Student: The binder covers a mostly helical patch where a hydrophobic surface is bordered by charged side chains. The target is dolichol monophosphate mannose synthase from Enterobacterales, possibly just one domain, and the binder is a nanobody, numbered sequentially along its chain.

Target: MKKTQILSFIQEINTPCRTTDISSHFDMSTYQARHYLMCLEKEGKIRRTPLRRGASTLWEVVRETEKH

Starting nanobody: EVQLVESGGGLVQPGGSLTLSCAASGFTVSRSFTAWYRQAPGKKRELVAFIFRNGRPIYMDSVKGRFTISRDNAKNSVYLQMNSLRAEDTAVYYCAAIPRGESERSWGQGTLVTVSS

The two are predicted to dock like this:
């Protein structure tokens, strides 16, 4: 299941990822990757990191102490 | 079968340079997430640098400008060029990879780098 594999990958590397890092690694479109990432975000398992001016969106694992 | 074999470690004086190599088999380096980690005595293994499959590299702040990660498709290898070495760079350095479409890291056995006068 692609969503679960994506979560496992982000957890394993434990470093913020761009959508394009994910889409490239799993051989899927950016649209497909964003879909899975947004599902994981809605489930509370990952979050978008705060953006710097000019920076791409980054995704990272939600830590237990960061929930709510 | 995924295998990673590191080499190039050794004793070097502060300010010196070393090139670490990681020969890979069982997968294609240029199509994979690849990384270098290190573990100093008494400390947790920490990320040094990695390259996503798309070629985007990331470095820890303390090595930016001193270390360069690269890949060589012809040799199916990953390299870490370490310049301006410091005593705090002393550690066992590990190569790691996640082949395309996979989610778990495979590790090499490590190569020791000692930076000492």
């Amino acid at each position: 299941m692609k969503k679960t594999q994506i979560l496992s990958f982000i957890q394993e590397i434990n470093t913020p990822c761009r959508t394009t890092d994910i889409s490239s690694h799993f051989d899927m479109s950016t649209y497909q990757a964003r879909h899975y990432l947004m599902c994981l975000e809605k489930e509370g398992k990952i979050r978008r990191t705060p953006l710097r001016r000019g920076a791409s969106t980054l995704w990272e694992v939600v830590r237990e102490t960061e929930k709510h | 079968e995924v295998q990673l074999v590191e080499s190039g470690g050794g004793l070097v004086q502060p300010g010196g340079s070393l090139t670490l190599s990681c020969a890979a088999s069982g997968f294609t380096v240029s199509r994979s997430f690849t990384a270098w980690y290190r573990q100093a005595p008494g400390k947790k293994r920490e990320l040094v640098a990695f390259i996503f499959r798309n070629g985007r590299p990331i470095y820890m702040d303390s090595v930016k400008g001193r270390f360069t990660i690269s890949r060589d498709n012809a040799k199916n290898s990953v390299y870490l060029q370490m310049n301006s070495l410091r005593a705090e760079d002393t550690a066992v350095y590990y190569c790691a990879a996640i082949p395309r479409g996979e989610s778990e890291r495979s590790w090499g056995q490590g190569t020791l780098v000692t930076v000492s006068s």

How do they meet?

Tutor: Binder Phe33 in CDR1 and Phe52 in CDR2 rest on target Phe9 and Ile13. CDR2 also reaches target Asp21 and Asp27, while CDR3 runs past target Gln5, Glu12 and His25. All structures and outcomes here are computed predictions, with no binding measured.

Student: The first candidate has Gly101Phe and Arg105Asn in CDR3. Gly101 hydrogen-bonds through its backbone to target Gln5 and His25, and Arg105 forms a salt bridge with target Glu12. Gain, loss or no change?

Tutor: A predicted loss, with no reliable placement of the binder. A ring may not fit where glycine brings the backbones together, and asparagine cannot keep the salt bridge.

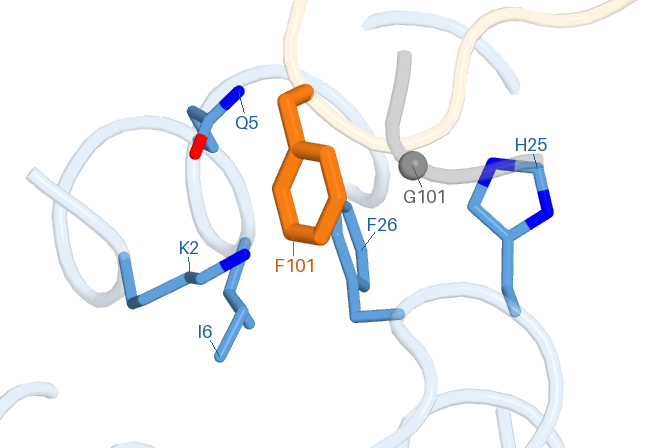
Gly101Phe is laid onto the earlier pose near target Gln5 and His25, with the old side chain gray, the new one orange and target residues blue. Throughout, dashed lines are the polar contacts of just the one model drawn; only those that persist from model to model count as bonds in the text.

Student: Binder Ile58 in CDR2 grazes target Thr15 and Pro16, while Ile98 in CDR3 lies against target Phe9, Glu12 and His25. Do Ile58Leu and Ile98Glu disrupt the association?

Tutor: Yes, in the prediction, and no clear pose emerges. Glutamate would put a negative charge beside a hydrophobic ring and another acid, a plausible cost, though the mutations aren't separated.

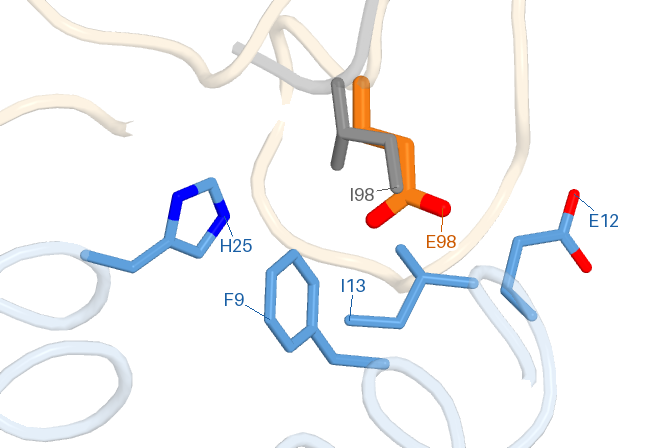
Ile98Glu is overlaid on the earlier pose beside target Phe9, Glu12 and His25.

Student: In CDR3, Pro99 makes a backbone hydrogen bond to target His25, Ser103 contacts target Gln5, Ser8 and Phe9, and Arg105 holds target Glu12. Do Pro99Asp, Ser103Trp and Arg105Trp make the association less stable?

Tutor: Yes, it is modelled as less stable. The new contacts are uncertain, but two tryptophans could crowd the target helix, and losing proline could loosen the loop.

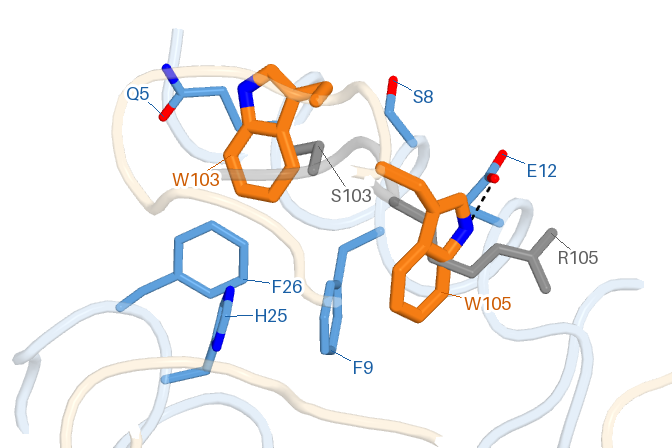
Ser103Trp and Arg105Trp appear with target Gln5, Ser8, Phe9 and Glu12.

Student: Binder Asn54 in CDR2 hydrogen-bonds to target Asp21, Arg100 in CDR3 pairs with target Asp27, and Gly101 meets the backbone of target His25. True or false: Asn54Tyr, Arg100Lys and Gly101Thr change binding very little.

Tutor: False; predicted binding deteriorates, and the pose is unresolved. Lysine keeps the charge, so I suspect the added bulk at 54 or 101.

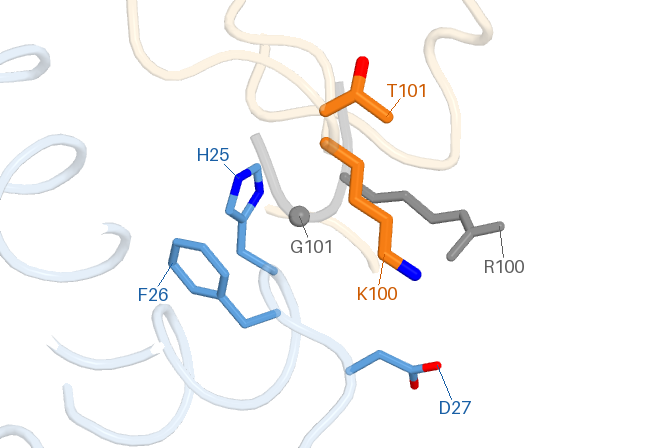
Arg100Lys and Gly101Thr are shown near target His25, Phe26 and Asp27.

Student: In CDR2, Phe52 covers target Phe9, Ile13, Cys17 and Asp21, while Arg53 contacts target Ser24, His25 and Asp27. True or false: a candidate with Phe52Arg and Arg53Lys would outperform the best design so far.

Tutor: False, it is expected to underperform. There is no trustworthy pose, but arginine at 52 would bring a charge into a largely hydrophobic site, which is probably costly.

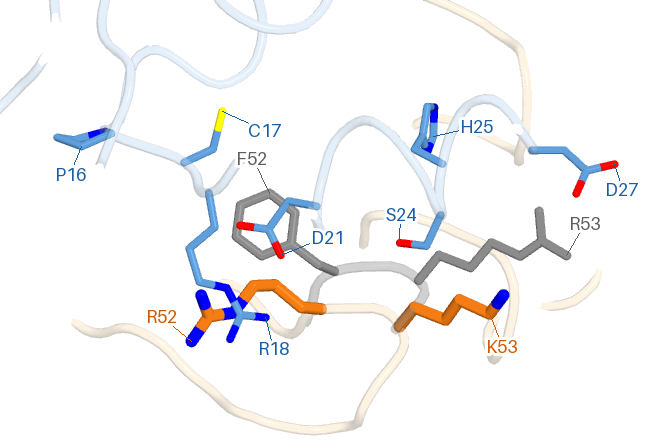
Phe52Arg and Arg53Lys are drawn with target Cys17, Asp21, Ser24 and Asp27.

Student: Binder Phe33 sits on target Phe9 and Ile13, and Gly101 bonds to target Gln5 and His25. Say whether Phe33Gln with Gly101Thr raises binding.

Tutor: It doesn't; it lowers computed binding and leaves the placement unclear. Glutamine may be too polar for that patch, and branched threonine may distort the loop.

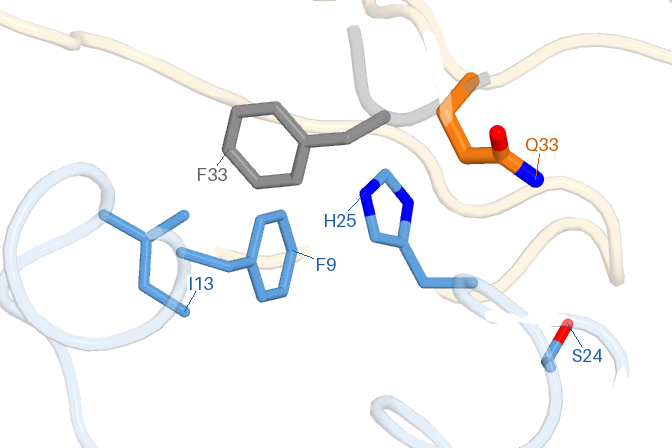
Phe33Gln is shown with target Phe9, Ile13 and His25.

Student: Phe33Pro and Ile58Phe replace that same binder ring and the light contact with target Thr15 and Pro16. Is that a gain, a loss or no change?

Tutor: A loss is predicted, without dependable contacts to explain it. Proline might disturb the backbone at the end of CDR1, or phenylalanine might crowd position 58.

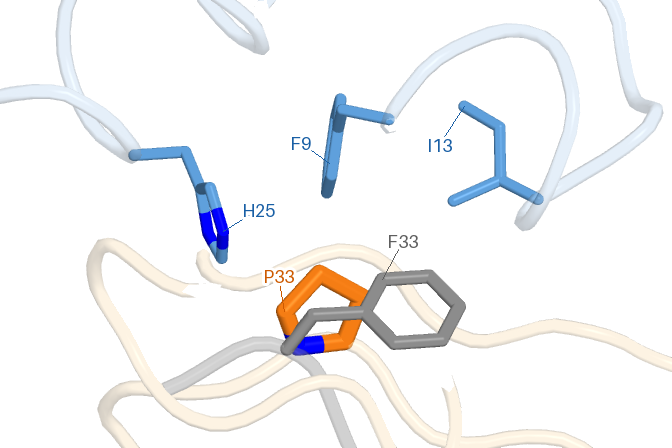
Phe33Pro appears beside target Phe9, Ile13 and His25.

Student: Binder Phe52 spans the hydrophobic patch, whereas Glu104 in CDR3 only brushes target Glu12. Do Phe52Val and Glu104Arg disrupt the association?

Tutor: Yes, the modelled association suffers, so the starting design still stands. Val52 hardly reaches target Asp21 and loses the ring's other contacts, while Arg104 remains marginal. Binder Arg53 shifts its packing from target His25 to Ser24, and binder Arg100 now leans on target Asp27. Valine is probably too short to cover the patch.

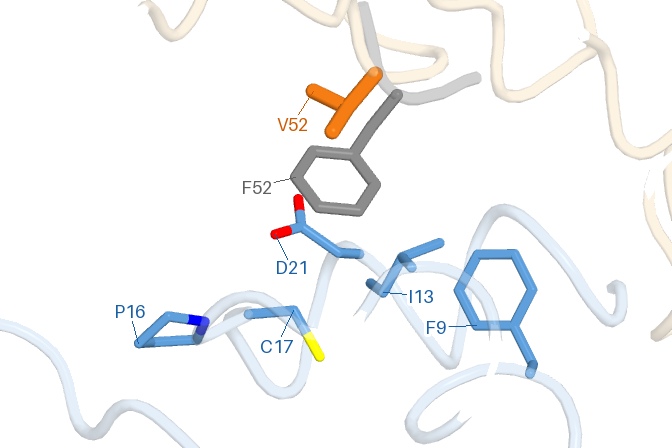
Phe52Val is drawn among target Phe9, Ile13, Cys17 and Asp21.

Student: Binder Arg56 in CDR2 forms a salt bridge with target Asp21 while lying against the like-charged target Arg18. Binder Pro99 and Ser103 bond to target His25 and Gln5, respectively. Do Arg56Tyr, Pro99Ser and Ser103Gln destabilize the association?

Tutor: Yes, it is predicted to be far less stable, with no settled pose. Losing the salt bridge could compound a looser, more crowded CDR3.

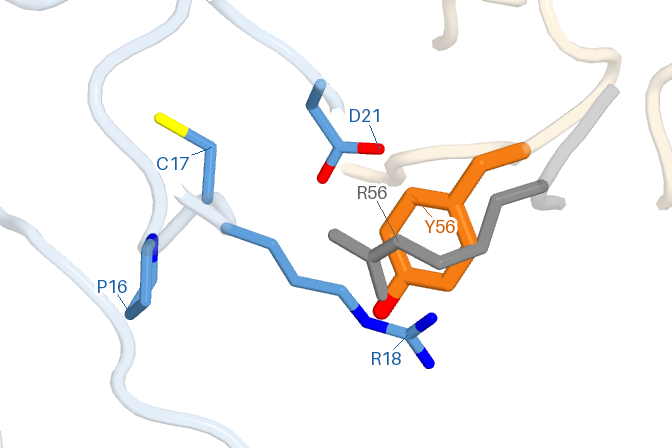
Arg56Tyr is shown near target Arg18 and Asp21.

Student: Binder Phe33 contacts target Phe9 and Ile13, and Glu104 skims target Glu12. True or false: Phe33Leu with Glu104Arg makes very little difference to binding.

Tutor: False; predicted binding improves, and both mutations enter the best design so far. Leu33 keeps target Phe9 but gives up Ile13, and Arg104 still only skims target Glu12. Those contacts don't explain the gain. Leucine may fit more comfortably, or reversing the charge may suit the nearby acid.

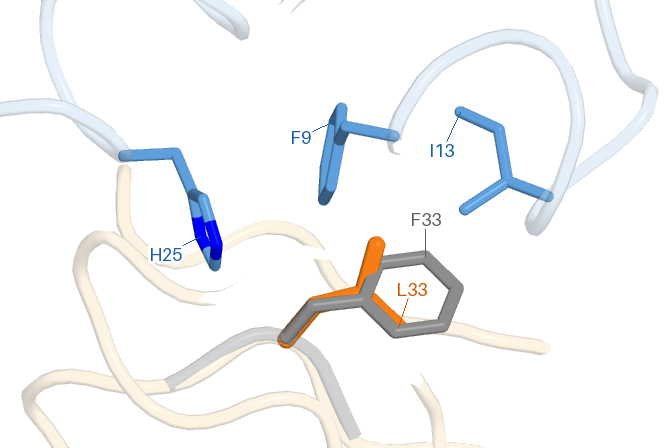
Phe33Leu appears with target Phe9, Ile13 and His25.

Student: In that design, binder Arg56 still pairs with target Asp21, and Ile98 rests on target Phe9 and His25. True or false: adding Arg56Asn and Ile98His would outperform it.

Tutor: False, this candidate is expected to fall far short. Its pose is uncertain, but it plausibly sacrifices both a salt bridge and a hydrophobic contact.

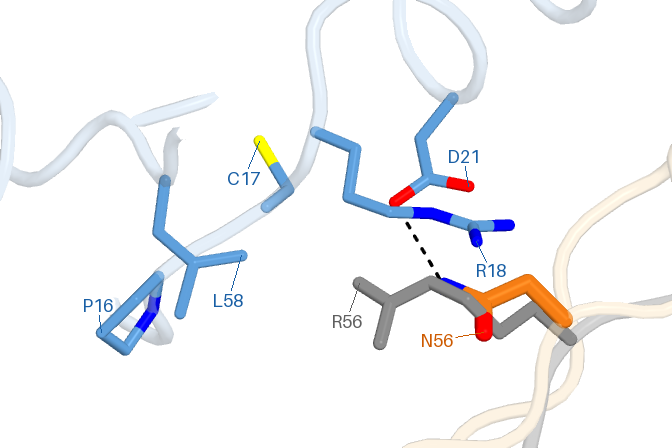
Arg56Asn is drawn with target Pro16, Arg18 and Asp21.

Student: Arg56His and Gly101Leu alter that partner of target Asp21 and the glycine against target His25. Say whether they raise binding.

Tutor: They don't; computed binding drops sharply, with no convincing placement. Histidine is shorter than arginine and mostly neutral, so it probably cannot keep the salt bridge, and leucine may push the backbones apart.

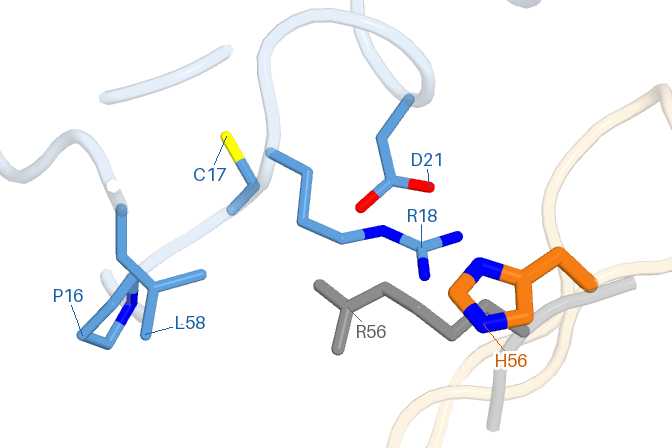
Arg56His is shown beside target Pro16, Arg18 and Asp21.

Student: Binder Arg53 and Arg100 both form salt bridges with target Asp27, Arg53 also bonds to the backbone of target Ser24, and Arg105 grips target Glu12. Gain, loss or no change from Arg53Phe, Arg100Leu and Arg105Lys?

Tutor: Essentially no predicted change, so these aren't kept. Phe53 lies against target Ser24 and Leu100 against target His25, while Lys105 preserves the hydrogen bonds and salt bridge with target Glu12. The bridges to target Asp27 seem replaceable, perhaps because new packing compensates.

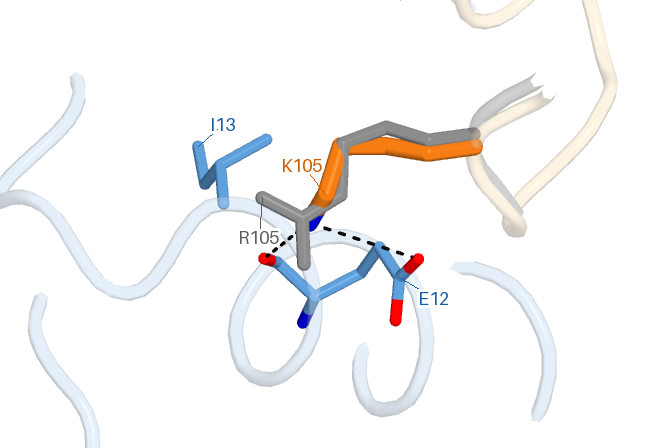
Arg105Lys appears with target Glu12 and Ile13.

Student: Binder Asn54 hydrogen-bonds to target Thr20 and Asp21, Arg100 pairs with target Asp27, and the backbone of Glu102 in CDR3 bonds to target His25. Do Asn54Ala, Arg100Gly and Glu102Gln disrupt the association?

Tutor: No, they are predicted to promote it, and all three are carried forward. Ala54 just grazes target Ser24, Gly100 grazes target His25, and Gln102 keeps the backbone bond. Contacts are lost, so the reason is unclear. Glycine might let the loop settle, or removing glutamate's charge might help near the target's acids.

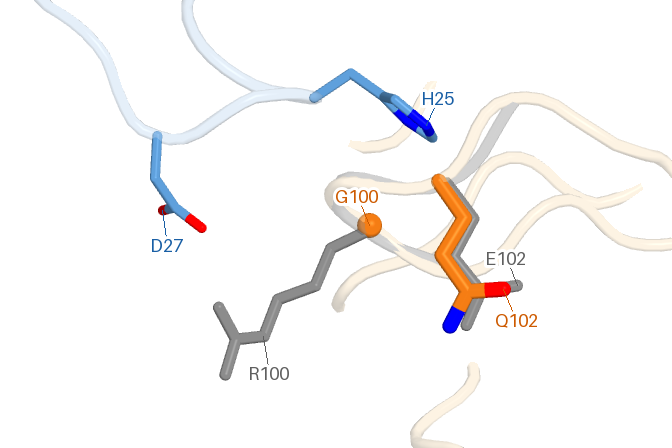
Glu102Gln and Arg100Gly are drawn near target His25 and Asp27.

Student: Now binder Phe52 covers its usual patch, Arg53 contacts target Ser24, His25 and Asp27, and Gln102 bonds to target His25. Do Phe52Leu, Arg53Lys and Gln102Met make the association less stable?

Tutor: Yes, far less stable as modelled, and the binder cannot be placed reliably. Leucine may lack the ring's broad face and lysine may miss arginine's hydrogen bonds, though methionine could also contribute.

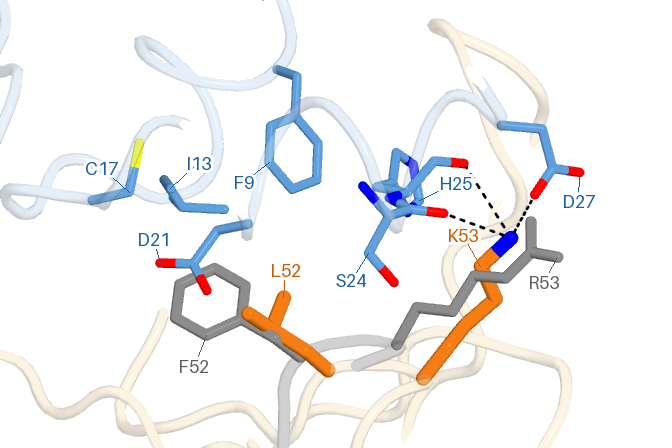
Arg53Lys and Phe52Leu are shown with target Phe9, Ile13, His25 and Asp27.

Student: Phe52Ile and Arg53Ser replace the same ring on the hydrophobic patch and the same partner of target Asp27. True or false: binding changes very little from the best design so far.

Tutor: False; predicted binding deteriorates greatly. Ile52 retains only target Asp21, and Ser53 hydrogen-bonds to target Ser24 but loses His25 and Asp27. Binder Ile98 picks up target Glu12. As with valine, uncovering the hydrophobic patch is a likely cost, though position 53 may share the blame.

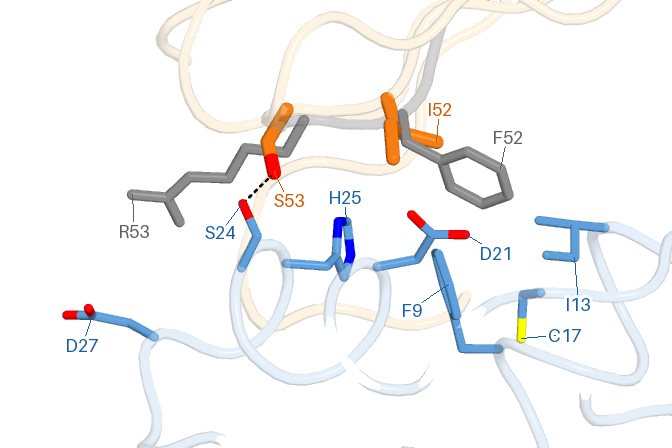
Phe52Ile and Arg53Ser appear among target Phe9, Ile13, Asp21 and Ser24.

Student: Binder Ala54 and Gly100 lightly touch target Ser24 and His25, respectively, while Arg105 holds target Glu12. True or false: Ala54Ser, Gly100Pro and Arg105Pro would beat the best design so far.

Tutor: False, they are expected to do far worse. Ser54 has no steady contact, and Pro100 only brushes target His25 and Asp27. Pro105 still rests on target Glu12, but without the salt bridge or hydrogen bonds. Binder Phe52 also loses target Cys17, and binder Arg53 loses target His25. Proline has neither a charge nor a backbone NH, which probably matters at 105, and two new prolines may reshape the loop.

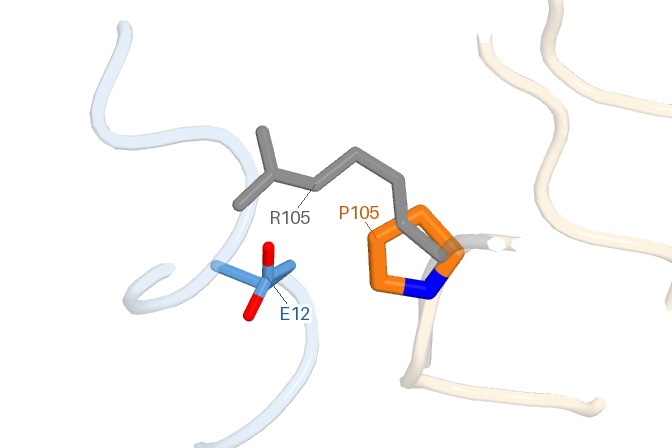
Arg105Pro is drawn beside target Glu12.

Student: Which design comes out best overall?

Tutor: The one carrying Phe33Leu, Asn54Ala, Arg100Gly, Glu102Gln and Glu104Arg. It is predicted to bind far better than the start, with a confidently modelled interface.

Its sequence is: EVQLVESGGGLVQPGGSLTLSCAASGFTVSRSLTAWYRQAPGKKRELVAFIFRAGRPIYMDSVKGRFTISRDNAKNSVYLQMNSLRAEDTAVYYCAAIPGGQSRRSWGQGTLVTVSS

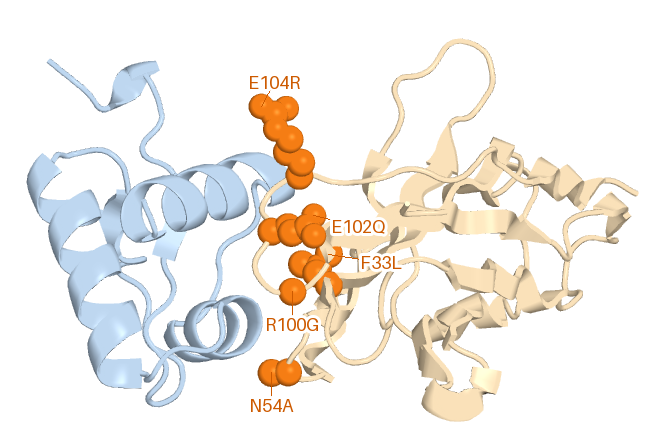
The whole final complex shows the target in pale blue and the binder in pale orange, with side chains that differ from the start as orange spheres.

Student: So what does this target want from a binder?

Tutor: The predictions favor hydrophobic cover around target Phe9 and Ile13, from an aromatic ring at binder position 52 supported by Leu33 and Ile98. They favor positive charges on either side: binder Arg56 for target Asp21, and arginine, or perhaps lysine, at 105 for target Glu12. The CDR3 backbone bonds to target His25 and Gln5, and the favored designs keep binder Pro99 and the small Gly101 and Ser103.

Binder Arg53 pairs with target Asp27 but appears replaceable. Small residues at 54 and 100 and removal of the acids at 102 and 104 accompany the gains. Because the mutations come in groups, each preference is an inference. The predictions argue against replacing the ring at 52, putting polar residues at 33 or 98 or proline at 33, adding bulk at 101 or 103, and removing the positive charge at 56 or 105.